# Design review: a minibinder for an ArsR-type protein

Target sequence, an HTH arsR-type domain-containing protein from Methanobrevibacter: MSKVCEIKSIRNEIVEEVSKKMLPEEKYYESSNTFKILSDFNRVRIIDALNIGELCVCELSLLLDMSQSAISHQLRLLRNNDIVKFRKEDKKVYYSLNDFKITELIEKVRNIE

Starting binder sequence, 92 residues: SDEEEMFVITEALGEFADKLMPKDMSLSDKLKAYDFLFDKAKPQLEKAMKKAKSEEDLVKMVKKIFDSHKGAFIKYVKKLQEESEEEEEEES

The predicted pose of the binder on its target:
């Protein structure tokens, strides 16, 4: 059992200062959502692949050994969160990164050393 | 092309499905729900790809296909939410 904070030991001045400097709840939801998107083995691999080169669903399916349906659903999820973008060319749909800050975050986590 | 038509289908079905899913549904559960819907609708979607005369026509066909599976989809989404609640209770 962790220790509980005693009521009479609460430092109201620092608590008020911290409360005033905290963000609106919406910002915490946004941050939390970003980490949820990144907390998947396949999504991180898709993001890494698209950081290296522009790819279509068929190419990602081959590269990552995933069904085209699964790739398509993941890409729609990533696009709806502004992480990837697409363009149409020669009857194909090509995907690329829209937000390179995501790869920087992944690299920081990967390179804790 | 088949790739362009599959893109249209994925976008349209996804938008229709999203309107029926809770905003706070986990991404894992959303992906399971999309897979369920696509698996159920696959023969009809393949037929629509062959018959559609335009992207607009394809979207209209996809809407009708979605509506025919809407009840099963809603039931499956509820099942996913119940399973997630049970898992959270067991882990906590």
């Amino acid at each position: 059992m962790s220790k509980v904070c005693e009521i009479k030991s609460i430092r109201n001045e620092i608590v008020e200062e911290v409360s005033k400097k905290m963000l609106p709840e919406e910002k915490y939801y946004e941050s939390s959502n970003t980490f949820k998107i990144l907390s998947d083995f396949n999504r991180v691999r898709i993001i890494d692949a698209l950081n290296i080169g522009e790819l279509c669903v068929c190419e990602l399916s081959l590269l990552l050994d995933m069904s085209q349906s699964a790739i398509s659903h993941q890409l729609r999820l990533l696009r709806n969160n502004d992480i990837v973008k697409f363009r149409k060319e020669d009857k194909k749909v090509y995907y690329s990164l829209n937000d390179f800050k995501i790869t920087e975050l992944i690299e920081k986590v990967r390179n804790i050393e | 092309s088949d790739e362009e038509e599959m893109f249209v289908i994925t976008e349209a079905l996804g938008e229709f499905a999203d309107k029926l899913m809770p905003k706070d549904m986990s991404l894992s559960d959303k992906l399971k729900a999309y897979d369920f819907l696509f698996d159920k609708a696959k023969p009809q979607l393949e037929k629509a790809m062959k018959k559609a005369k335009s992207e607009e026509d394809l979207v209209k066909m996809v809407k009708k296909i979605f509506d025919s599976h809407k009840g099963a989809f809603i039931k499956y989404v509820k099942k996913l939410q119940e399973e997630s609640e049970e898992e959270e209770e067991e882990e906590s």

The site spans a helical face of the target and a neighbouring patch of strands and loops. The binder's helix 1 runs from that patch, near the target's F86, K91 and V93, to the target's R76 and R79. Its helix 2 lies against the target's K36, I37, H73, Q74 and L77.

All structures and binding effects here are computed, not observed in an experiment. Each candidate carries one swap in the binder and is compared with the parent sequence, meaning the best design up to that point.

## R76 and the helical face

The first candidate swaps D to E at position 18. It is predicted to be a far worse binder than the parent sequence. D18, on helix 1, forms a salt bridge with the target's R76, whereas the E18 candidate has no reliably modelled placement on the target. Glutamate keeps the charge but is one methylene longer, so reach may matter here.

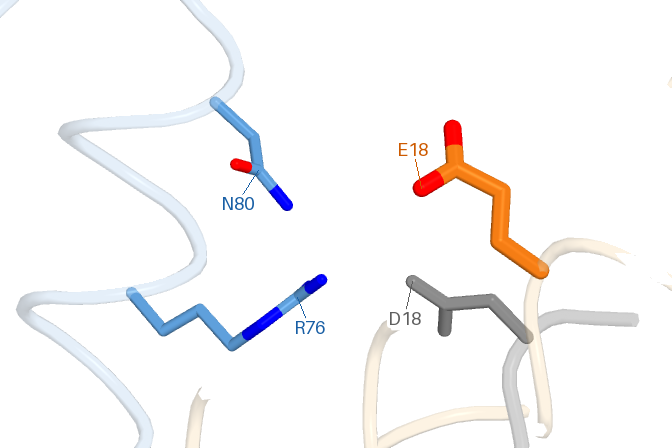
D to E at position 18 beside the target's R76 and N80, with the old side chain gray, the new one orange and target residues blue. Dashes in these pictures mark polar contacts in a single prediction; some don't hold up in repeat predictions, and the text doesn't count them.

Introduce L to Y at position 27, on helix 2, and what you get is a large improvement in predicted binding. L27 rests against the target's K36, I37 and L77. Tyrosine retains those contacts and adds hydrogen bonds to the target's N33 and N81, while the binder's F7 picks up the target's Y95. A ring tipped with a hydroxyl seems well suited to a hydrophobic patch bordered by amides. This candidate becomes the parent sequence.

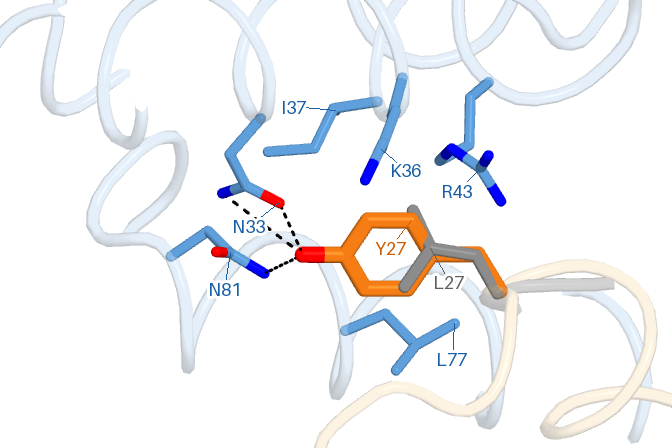
L to Y at position 27, with the target's N33, K36, I37, R43, L77 and N81.

Our model suggests that L to G at position 31 severely hinders recognition of the target. L31, a turn further along helix 2, nestles against the target's H73, Q74 and L77. Glycine holds no lasting contact, and the binder's F38 also loses the target's H73. Removing the side chain probably leaves a gap, and glycine may loosen the helix too. L31 stays.

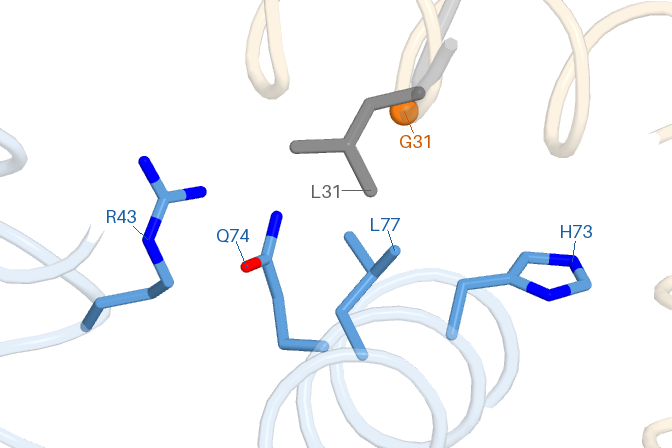
L to G at position 31, with the target's R43, H73, Q74 and L77.

## Along helix 1

With F to M at position 7, predicted recognition of the target is much poorer than in the parent sequence. F7 covers the target's strand residues F86, K88, V93 and Y95, while methionine reaches only F86 and V93. Both side chains are hydrophobic, but a flexible chain is probably a poor substitute for a broad, flat ring. The swap is dropped.

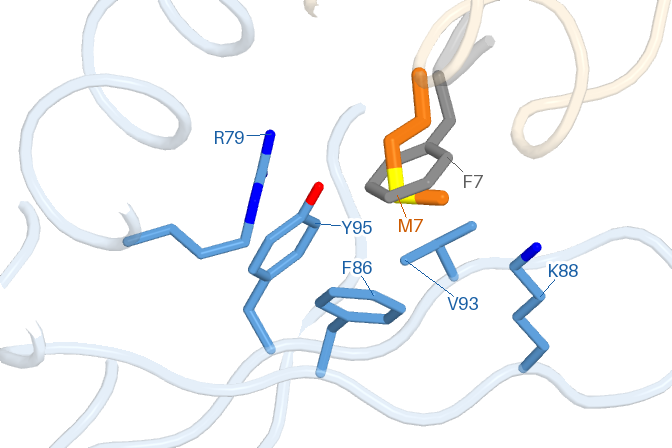
F to M at position 7, with the target's R79, F86, K88, V93 and Y95.

Here's my read on D to Q at position 18: probably a large loss in computed affinity. The aspartate's salt bridge with the target's R76 cannot form with a neutral amide, and the model finds no dependable arrangement for the complex. Since glutamate also fares badly, lost charge is unlikely to be the whole explanation, and the extra length both share is a plausible factor. D18 stays.

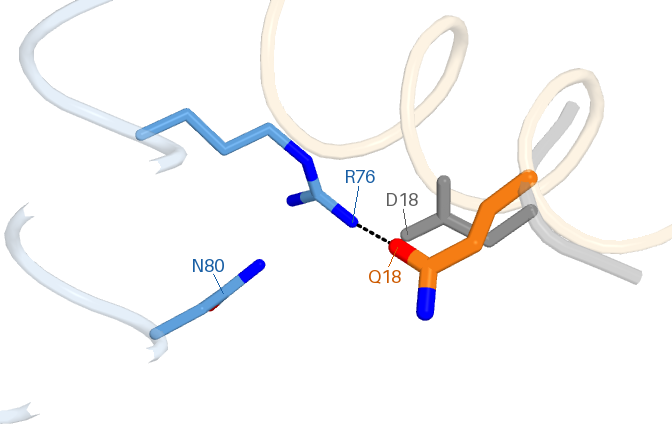
D to Q at position 18, with the target's R76 and N80.

Swapping E to S at position 11 sharply weakens predicted binding. E11 lies along the target's R76 and forms a salt bridge with its R79. With serine, the binder's position on the target becomes uncertain, so no new contacts can be described. A short, neutral side chain presumably lacks both the reach and the charge these arginines call for. E11 is retained.

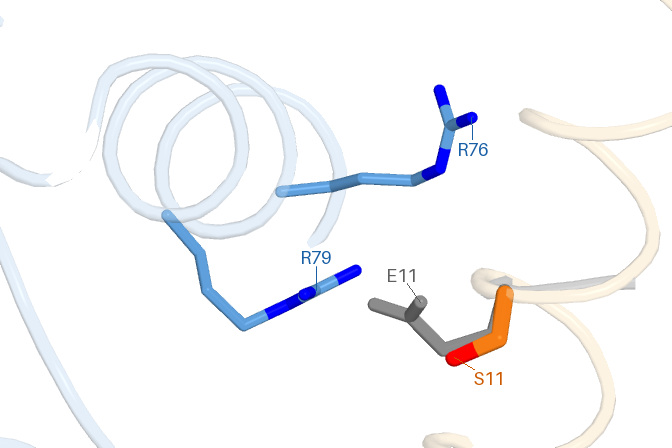
E to S at position 11, laid onto the parent sequence's pose, with the target's R76 and R79.

The candidate with G to S at position 14 is modelled as a worse binder than the parent sequence. The backbone of G14 hydrogen-bonds to the target's R76, and serine trades that bond for side-chain packing against the same residue. The binder's F7 also loses the target's Y95, and its E55 loses a salt bridge with the target's K88. Even a small side chain may obstruct the arginine's approach to the backbone, so the parent sequence keeps its glycine.

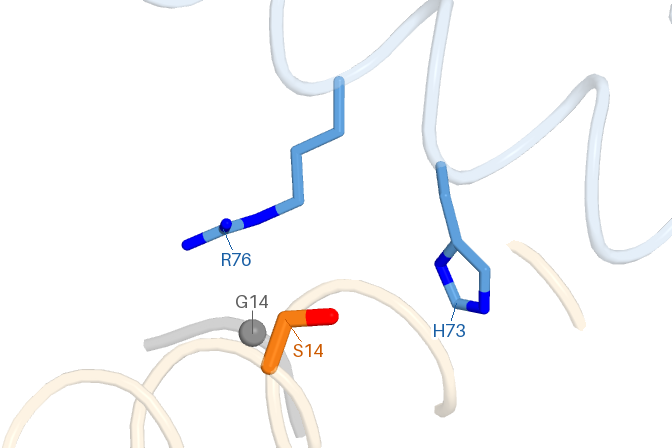
G to S at position 14, with the target's H73 and R76.

## Around H73, the arginines and the strands

Introduce F to R at position 38, on helix 2, and predicted binding declines. F38 sits against the target's H73, whereas arginine only grazes S69 and H73. The binder's T10 gains contact with H73, but its F7 loses Y95 and its E15 loses a salt bridge with R76. A flexible, charged chain likely covers this spot less well than a ring, and the swap is discarded.

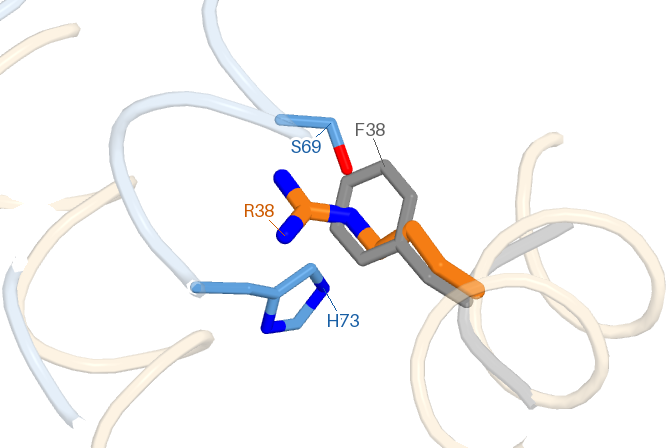
F to R at position 38, with the target's S69 and H73.

Our model suggests that D to E at position 18, now tried with Y27 present, again greatly hinders recognition. This time the complex can be placed, and E18 keeps the salt bridge with the target's R76. However, the binder's E11 no longer lies against R76, its E15 loses its bridge to that arginine, and its F7 loses the target's Y95. The longer acid may hold R76 in a way that suits its other partners less well. Keeping a salt bridge does not guarantee an equivalent interface, and D18 stays.

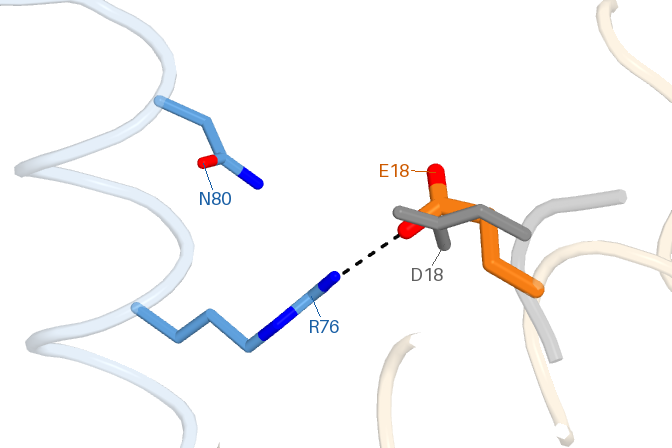
D to E at position 18 in the Y27 background, with the target's R76 and N80.

With F to V at position 7, computed recognition is poorer than in the parent sequence. Like methionine, valine touches the target's F86 and V93 but misses K88 and Y95, which again suggests that the ring's breadth matters. The binder's E4 gains contact with the target's K88, and its E11 packs against R79. These may soften the loss relative to methionine, though the contacts do not settle that. F7 stays.

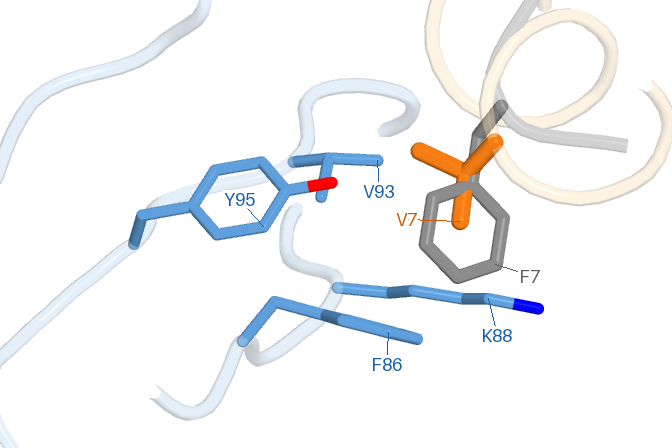
F to V at position 7, with the target's F86, K88, V93 and Y95.

My read on E to A at position 11 is a probable steep loss in predicted affinity. Alanine cannot reproduce the glutamate's packing against the target's R76 or its salt bridge with R79, and no trustworthy pose emerges. Alanine favors helices, so its sharing serine's fate points toward the missing side-chain interactions as the cause. Neither swap separates charge from length. E11 stays.

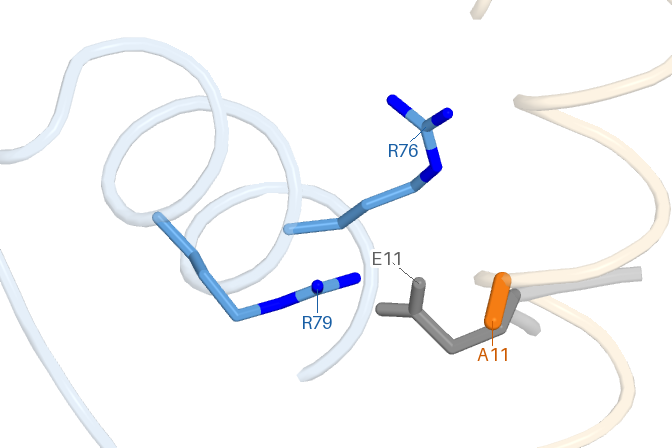
E to A at position 11, with the target's R76 and R79.

## The N-terminal end and the periphery

Swapping E to W at position 4, near the start of helix 1, strengthens predicted binding. E4 touches only the target's K91. Tryptophan spreads over F86, K88, K91 and V93, and its backbone hydrogen-bonds to that of K91. The large indole probably benefits from covering both hydrophobic residues and the hydrocarbon stems of the lysines.

The neighbouring contacts rearrange as well. The binder's S1 lets go of K91, while its D2 packs there and its E3 gains a backbone hydrogen bond to it. The binder's F7 gives up K88. This candidate, carrying W4 and Y27, becomes the parent sequence.

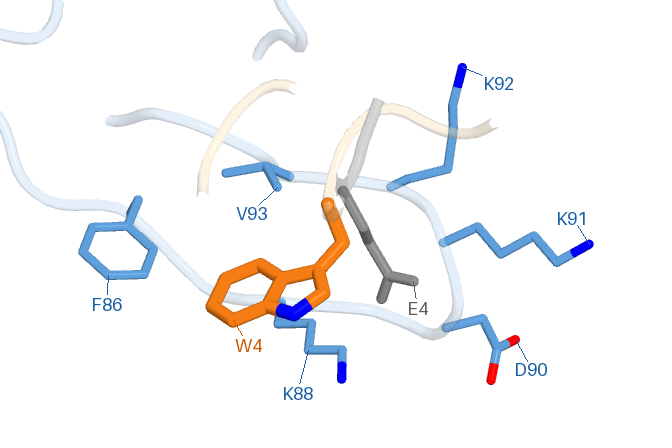
E to W at position 4, with the target's F86, K88, D90, K91, K92 and V93.

The candidate with F to Y at position 38 is predicted to bind about as well as the parent sequence. The ring's contact shifts from the target's H73 to S69. The binder's E3 gains a hydrogen bond to the backbone of the target's C58, while its F7 loses Y95 and its G14 loses the bond to R76. Set beside the arginine result, this suggests that a ring is useful here, with some freedom in where it lands. F38 is kept.

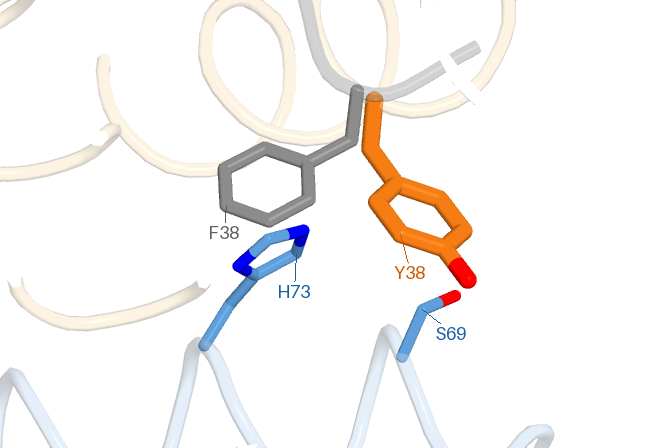
F to Y at position 38, with the target's S69 and H73.

Introduce D to N at position 39, on helix 2, and there is essentially no shift in predicted binding. Neither residue makes a persistent contact with the target, which probably explains why the charge is dispensable. The swap is not carried forward.

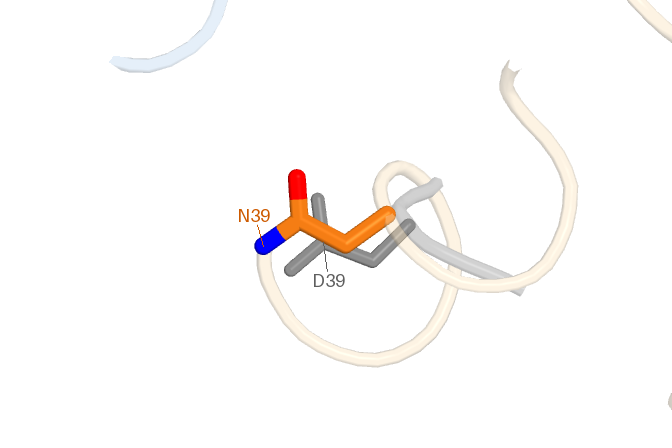
D to N at position 39, with no target residue near enough to draw.

Our model suggests that E to A at position 82 has little effect on recognition. This helix 3 position is away from the target with either side chain. The binder's F7 loses the target's Y95 even with so remote a change, so that contact appears marginal and is weak evidence on its own. The parent sequence stands.

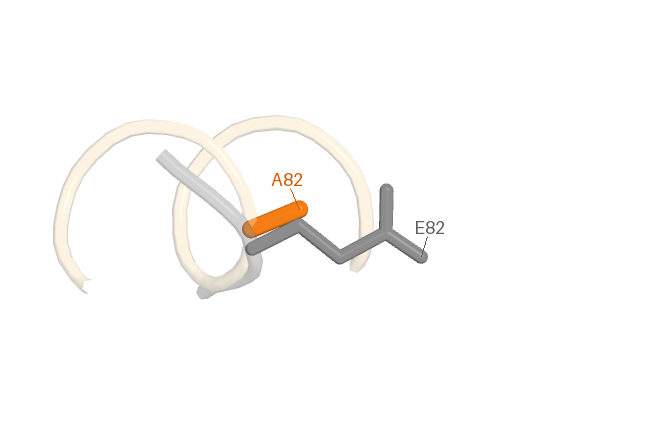
E to A at position 82, with no target residue near enough to draw.

With E to Q at position 3, modelled recognition is about equal to that of the parent sequence. Both residues lie against the target's C56 and K92 and hydrogen-bond to the backbone of K91 and V93. The binder's F7 loses Y95 and its E11 loses packing against R76, at no evident cost. Shape and hydrogen bonding seem to count for more than charge here. E3 is kept.

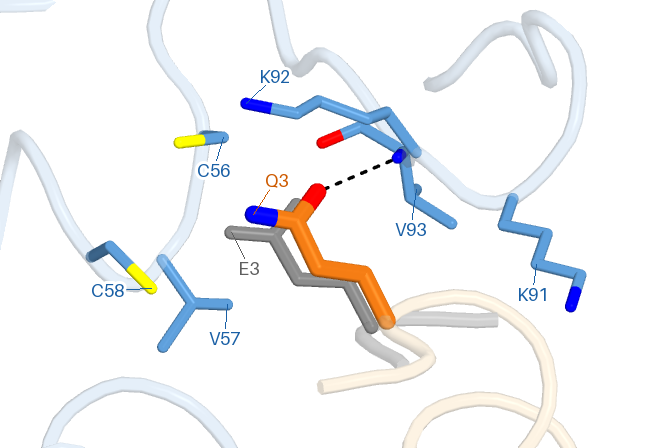
E to Q at position 3, with the target's C56, V57, C58, K91, K92 and V93.

## What the target favors

The best design combines L to Y at position 27 with E to W at position 4. It has a confidently modelled interface and is predicted to bind far better than the starting binder.

Final binder sequence: SDEWEMFVITEALGEFADKLMPKDMSYSDKLKAYDFLFDKAKPQLEKAMKKAKSEEDLVKMVKKIFDSHKGAFIKYVKKLQEESEEEEEEES

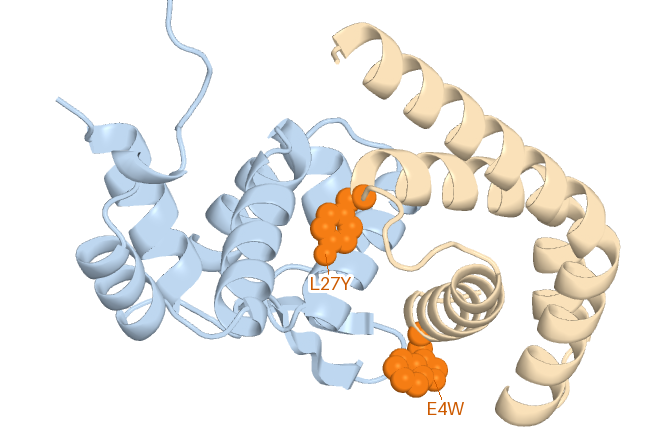
The whole final complex, with the target pale blue, the binder pale orange and the side chains that differ from the start as orange spheres.

The predictions favor broad aromatic side chains at both ends of the site. The binder's W4 and F7 cover the target's strand patch around F86 and V93. Its Y27 pairs packing against K36, I37 and L77 with hydrogen bonds to N33 and N81. Near the target's H73, the predictions favor a hydrophobic side chain such as leucine at binder position 31 and a ring, F or Y, at 38. The binder's Y34 also contacts H73, R76 and L77, but its role is untested.

The target's arginines appear to need a precise fit: glutamate at binder position 11 for R79, and glycine at 14 and the short aspartate at 18 for R76. The predictions argue against lengthening position 18, shortening 11 or 31, adding a side chain at 14, or replacing the rings at 7 and 38 with non-aromatic residues. Positions 3, 39 and 82 each tolerate the loss of their negative charge, with no predicted gain.